# A helical minibinder against Pseudomonas DksA

A loop phenylalanine, set among small, polar and acidic residues, marks this site on the target, a DnaK suppressor protein DksA N-terminal domain-containing protein from Pseudomonas. All structures and outcomes here are computed, with nothing measured at the bench.

Target: MTKEELLAMPAADYMNDVQLAFFRNLLLARLEELHVHYRDGKVQLESLENAADPADQAGVEEQRMFLGRSLQRDAAAIQEVKVALNDMESSYGFSVLTGEPIGLERLLVCPTAMYTVDEQNRRERHQLHLARTA

Starting 81-residue binder: GISEEELERMIEVASNIAAYKAAREGKTPKESFADAFIRLLEHLIRKKYGDDIADYVFENVDVEEVAREQYEKHSDIIEAN

Predicted starting complex, target first:
Amino acid sequence: MTKEELLAMPAADYMNDVQLAFFRNLLLARLEELHVHYRDGKVQLESLENAADPADQAGVEEQRMFLGRSLQRDAAAIQEVKVALNDMESSYGFSVLTGEPIGLERLLVCPTAMYTVDEQNRRERHQLHLARTA
Amino acid sequence: GISEEELERMIEVASNIAAYKAAREGKTPKESFADAFIRLLEHLIRKKYGDDIADYVFENVDVEEVAREQYEKHSDIIEAN
């Protein structure tokens, strides 16, 4: 099923079995991509440590830090996908704050979203406010 | 512990999801509420206390019984939606 066919479905069909299967397949594909990217990053980090030239220590350390942050982001993204997959039979596609639909278009862009766009914007403003006042 | 305000919000959110799903899937409000409530409870516990504590709670607490108790206590509100 294409993205266009998904978006053409009636509003009453929101998160029926057909739509949930679409997003399950999308999330499974993303999970595989993340696992591959994570494993490739580990291989690169291992190769960097084994072949490091002492004369290029600043360059090696910069690359080590980049790979470390990349692996952290991948691990966090993997967990988000797993959470979304676990929600498929219960709450997937609905806000954990209000129970309102998140919306197909938002989920096509961010399939692990747990908030509407408006809710996410309010959360980001609140976090910025706390950081400024801390 | 989970505050009374946090519990009330989870009940409200699960009730809204249950009303939405029941209208579309033909599930009873009780079934839809329980499914949503249990997943919302897990999200809250993991966010508040971390994965290790959440795993322990879900291995050792009968969360389906907790959901049934909350449904029974609040069935007027849940079914009115």

Each mutant is built on the baseline, the best design so far, and compared with it.

## The two contact helices

True or false: with N16V and D35E, the binder holds the target less well?

False; predicted binding is about the same, and the baseline stays. On helix 1, valine cannot keep N16's hydrogen bond to the target's T98 backbone and rests against G99 instead. On helix 2, E35 loses the aspartate's contact with target S90, which binder L40 and H43 reach as the pose shifts, perhaps compensating.

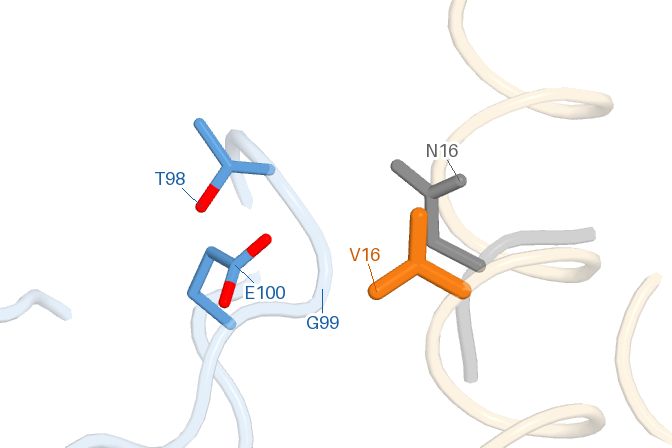
N16V beside target T98, G99 and E100, with the old side chain gray, the new one orange and target residues blue. In every panel, a dashed line is a polar contact in that particular model; the description keeps to bonds found in a majority of the models.

What do I17W, Y20F and L40M do to complex formation?

They are predicted to disfavor it. In the baseline, binder I17 and Y20 share target F94, while binder L40 meets target V96. The mutant has no reliable pose, so crowding by tryptophan is only one possible cause.

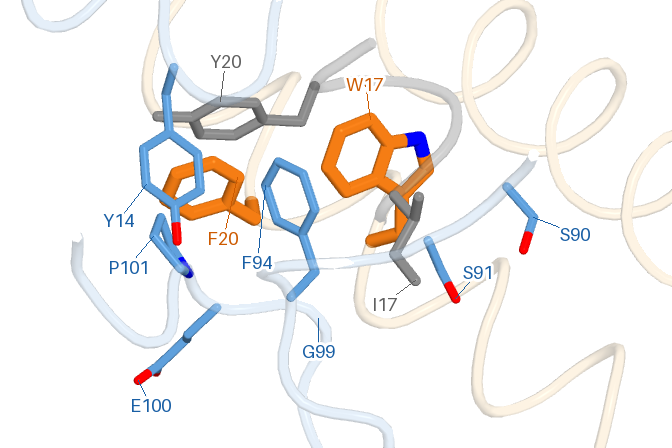
I17W and Y20F near target Y14, F94, G99 and P101.

Do H43Y and K47Y loosen or tighten the binder's grip?

They loosen the predicted grip. Binder H43 normally hydrogen-bonds to target D87, and binder K47 lies near the like charge of target R123. Easing that repulsion may not repay disturbing the histidine, though the mutant cannot be placed with confidence.

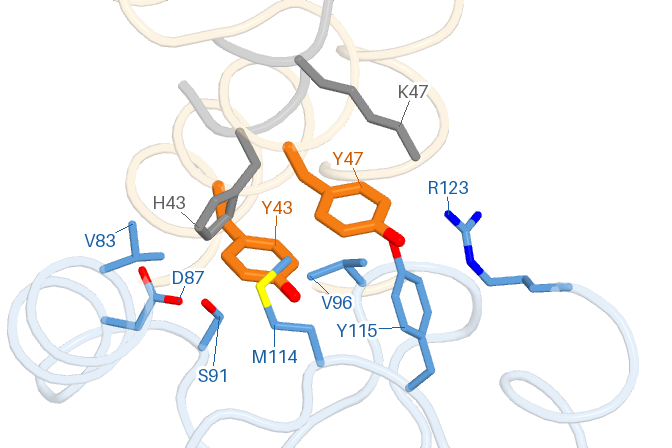
H43Y and K47Y laid onto the earlier pose, near target D87, M114 and R123.

Does the I17D, R39Y mutant weaken or strengthen the association?

It weakens the modelled association, leaving the pose uncertain. Binder D17 brings charge to a nonpolar contact with target F94, and tyrosine cannot reproduce R39's salt bridge to target D87. Either could be costly.

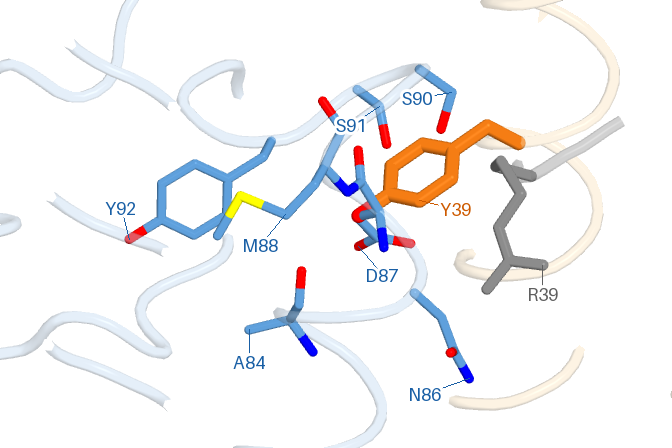
R39Y laid onto the earlier pose, near target N86, D87 and S90.

## Along helix 1

True or false: R24K and K47S reduce binding?

False; predicted binding is much the same, and neither edit is kept. Binder K24, still long and positive, preserves the hydrogen bond to the target's A12 backbone and also touches D13 and Y14. Binder S47 removes the charge near target R123 but finds no steady partner.

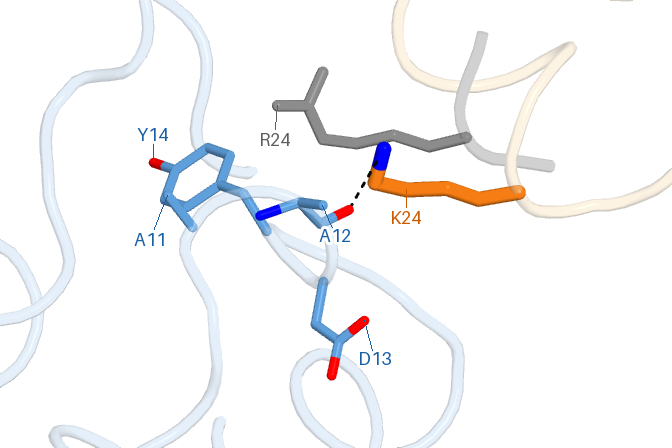
R24K beside target A12, D13 and Y14.

How do R9V and K21Y affect complex formation?

It is predicted to suffer. Binder R9 and K21 donate hydrogen bonds to the target backbone at L97 and S90, respectively. Valine has no side-chain donor and tyrosine has a different reach, plausible problems that no dependable pose is available to confirm.

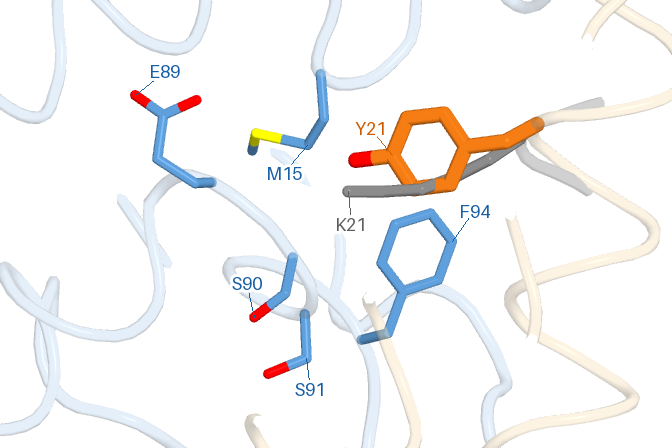
K21Y near target E89, S90 and F94.

Is the grip firmer or looser with Y20T and R24W?

It is predicted to be looser, with no trustworthy pose. Threonine is probably too short to replace binder Y20's ring against target Y14, F94 and P101. Tryptophan meanwhile removes the flexible arginine that bonds to the target's A12 backbone.

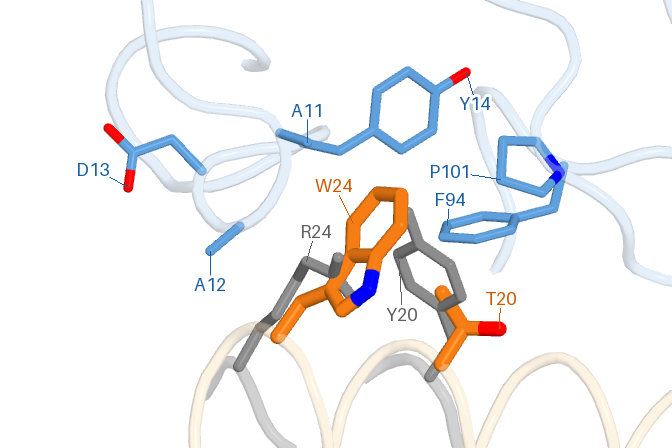
R24W and Y20T near target A12, Y14, F94 and P101.

Do M10L and S15G weaken or strengthen the association?

They strengthen the predicted association and enter the baseline. Neither position touches the target steadily, before or after, so the effect is presumably indirect. The pose shifts: binder R9 adds a hydrogen bond to the target's V96 backbone, and binder K47 replaces R39 in the salt bridge with target D87.

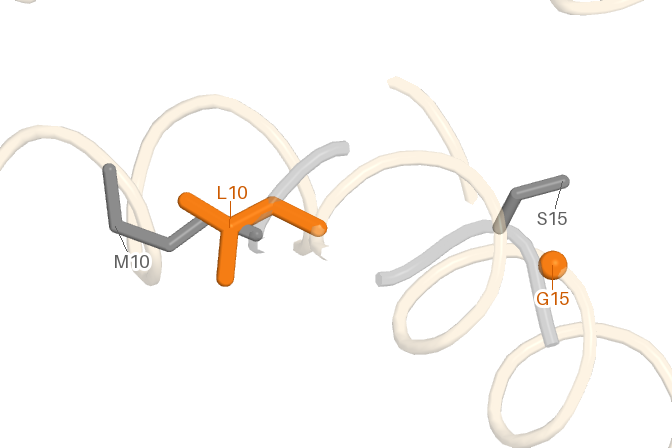
M10L and S15G, with no target residue close enough to draw.

True or false: with R9M, V13T and L40Y, binding falls below the baseline's?

True; predicted binding is far worse, and the pose is unresolved. Methionine cannot make R9's bonds to the target backbone, threonine adds polarity beside target T98 and G99, and tyrosine adds bulk by target S90. Their shares of the loss cannot be separated.

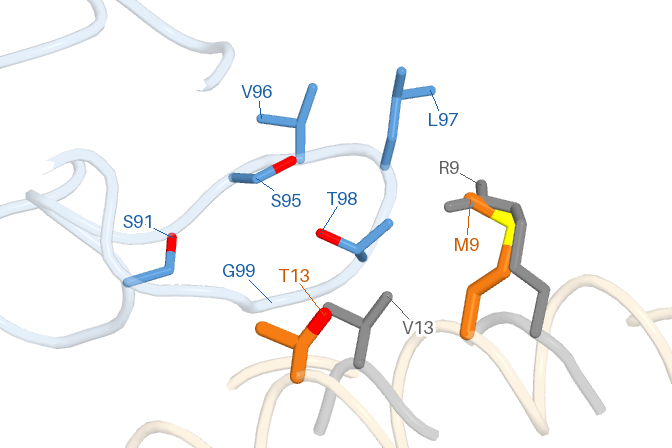
V13T and R9M near target V96, L97, T98 and G99.

What happens to complex formation with R9L and I17L?

It is predicted to be strongly disfavored, with no convincing pose. Binder L9 cannot keep arginine's hydrogen bonds to target V96 and L97. Binder L17 stays hydrophobic, but its different branching may fit less well against target S91, F94 and G99.

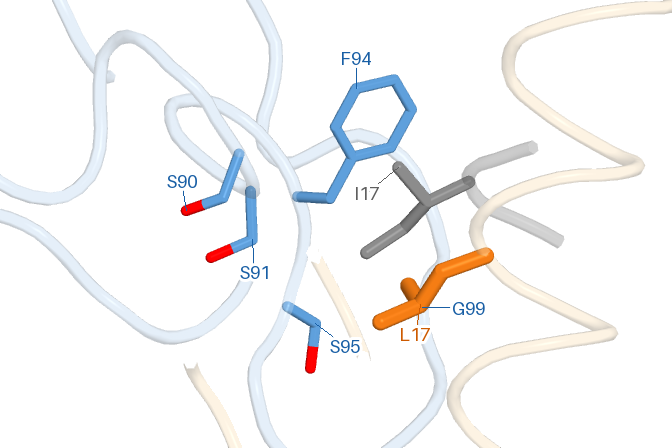
I17L beside target S91, F94 and G99.

Does V13A loosen or tighten the grip?

It tightens the computed grip and is carried forward. Valine touches target T98 and G99, alanine only T98. In the shifted pose, binder R9 loses its backbone bonds and K47 its salt bridge, while R39 and H43 engage target D87 and binder L40 meets target V96. This lone edit earns the credit, perhaps because a smaller side chain lets the helix settle against the loop.

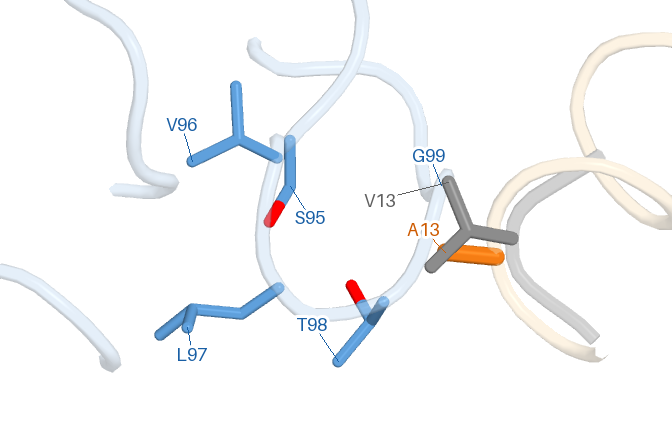
V13A beside target L97, T98 and G99.

## Helix 2 and the end of helix 1

Does the A18V, H43N, K47F mutant associate more weakly or more strongly?

Far more weakly, by prediction, and its placement is unreliable. Binder A18 has no steady target contact, and K47 sits near target R123. Binder H43 bonds to target D87 and touches V96, a role the shorter asparagine may not fill, although all three edits remain suspects.

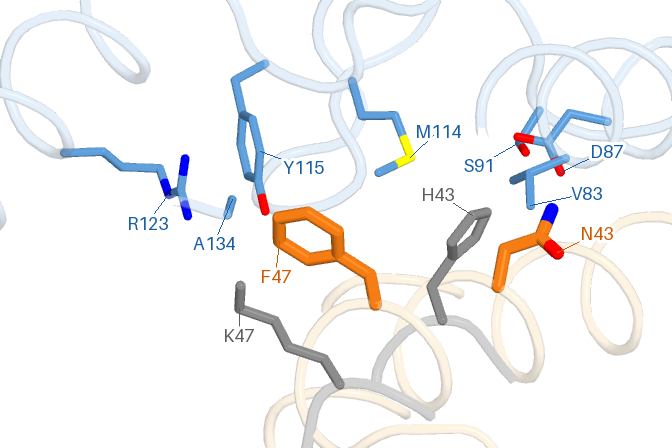
K47F and H43N laid onto the earlier pose, near target D87, M114 and R123.

True or false: R24W and K47L leave the binder less able to bind?

True; predicted binding declines. Binder W24 lies against target L20, giving up arginine's bond to the target's A12 backbone, while binder L47 makes no lasting contact. Since the earlier mutant with lysine at 24 tolerates losing K47, the missing hydrogen bond seems the likelier cause.

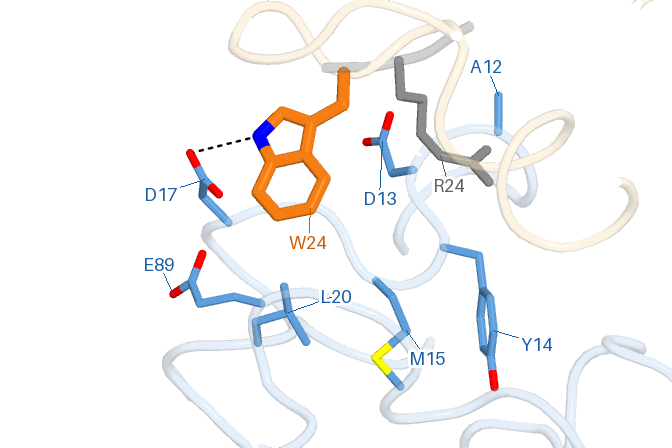
R24W near target A12, Y14 and L20.

How does complex formation respond to E25D, L40V and A80S?

It is predicted to be favored, and all three join the baseline. Shortening binder E25 withdraws a negative charge from target D17, plausibly easing repulsion. Binder residue 40 moves from target V96 to S90, and binder loop residue 80 remains without a steady contact. The shifted pose restores binder R9's backbone bonds but breaks R39's salt bridge.

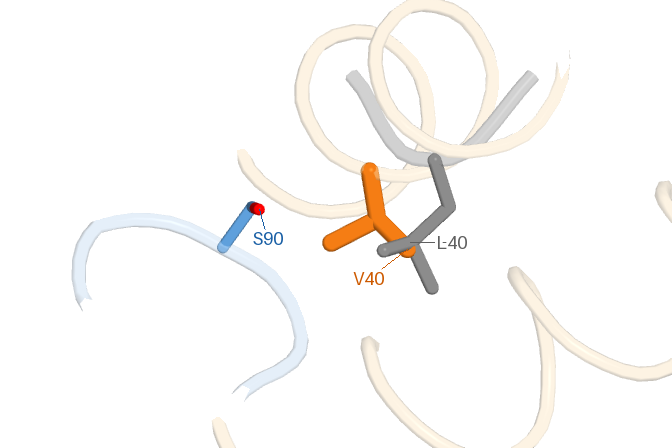
L40V beside target S90, with the old binder laid onto the new pose.

Do R39E and H74K weaken or strengthen the grip?

They strengthen the modelled grip and are kept. Binder R39's hydrogen bond to the target's E89 backbone gives way to a glancing contact, and position 74 on helix 4 has no steady partner, so local contacts do not explain the gain. Elsewhere, binder N16 and R24 gain hydrogen bonds to target E100 and the M15 backbone, respectively.

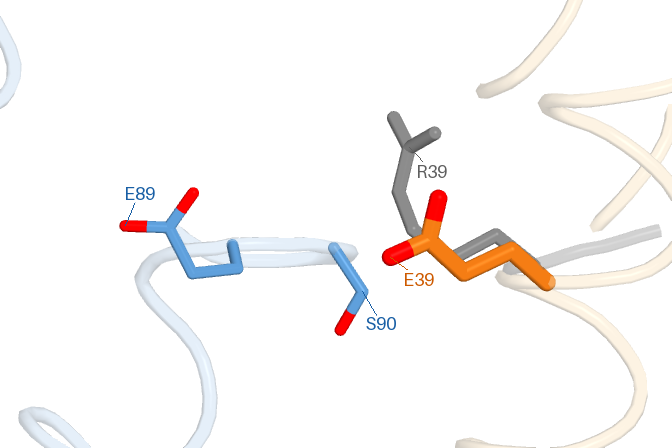
R39E beside target E89 and S90.

Is the association weaker or stronger with P29S and A36S?

It is predicted to be stronger, making this the baseline. Neither the binder's loop position 29 nor its helix 2 position 36 holds a target contact, before or after. Binder Y20 gains packing against target E100, and binder R24 against target M15, while other contacts lapse, suggesting an indirect adjustment.

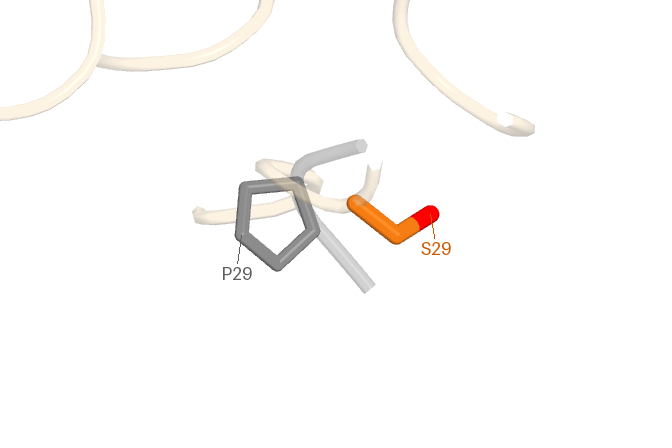
P29S, with no target residue near enough to draw.

True or false: with R24L and K44 in place of leucine (L44K), the binder no longer binds as well?

True; predicted binding drops sharply. Binder L24 touches target A11 and Y14 but cannot keep arginine's bond to the target's M15 backbone. Binder residue 44 only grazes target S91 either way. The pose moves and binder Y20 loses target F94 and its bond to E100, so R24 may help position helix 1.

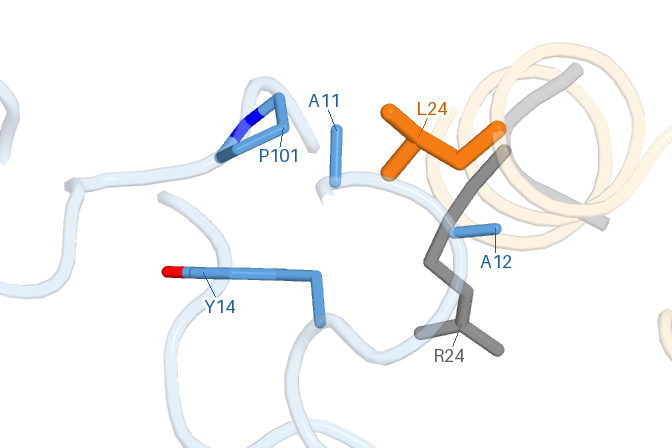
R24L near target A11, A12 and Y14, with the old binder laid onto the new pose.

What does V40Y do to complex formation?

It is predicted to disfavor it strongly. Valine just brushes target S90, whereas tyrosine packs against it and binder H43 gains a hydrogen bond to it. These added contacts do not explain the loss; the large ring may be hard to accommodate.

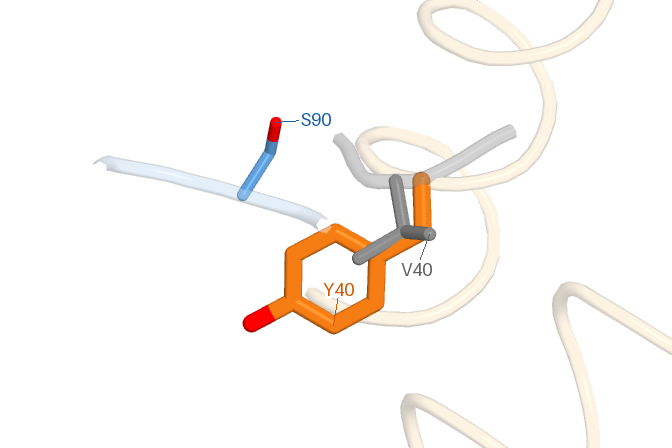
V40Y beside target S90.

## The whole interface

The best design, predicted to bind far better than the start, carries M10L, V13A, S15G, E25D, P29S, A36S, R39E, L40V, H74K and A80S.

Its sequence: GISEEELERLIEAAGNIAAYKAARDGKTSKESFADSFIEVLEHLIRKKYGDDIADYVFENVDVEEVAREQYEKKSDIIESN

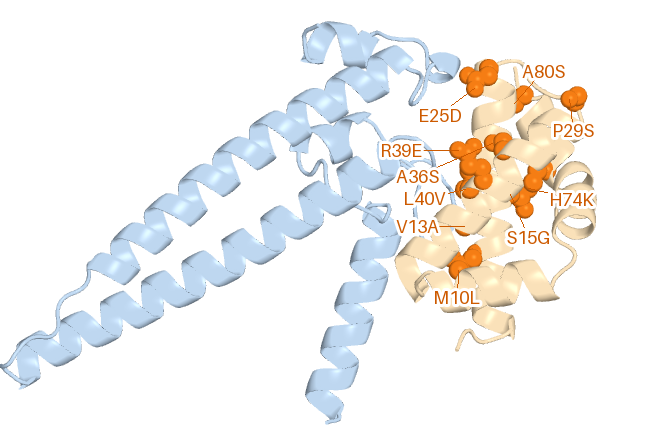
The final complex, with the target pale blue, the binder pale orange and side chains that differ from the start as orange spheres.

The predictions favor a hydrophobic center, with binder I17 and Y20 against target F94 and a small alanine at binder position 13 beside target T98. Around it, they favor hydrogen-bond donors: binder N16, K21 and R24 reach the target backbone at T98, S90 and M15, and lysine also appears acceptable at 24. Binder R9 lies against target L97. On helix 2, H43 and K47 pair with target D87, though K47 appears dispensable in the starting design.

The predictions argue most clearly against tyrosine at binder position 40, where compact valine is accepted. With less certainty, because those edits come in groups, they also discourage hydrophobic replacements for binder R9 or R24, substitutions at I17, Y20 or H43, and a negative charge close to target D17.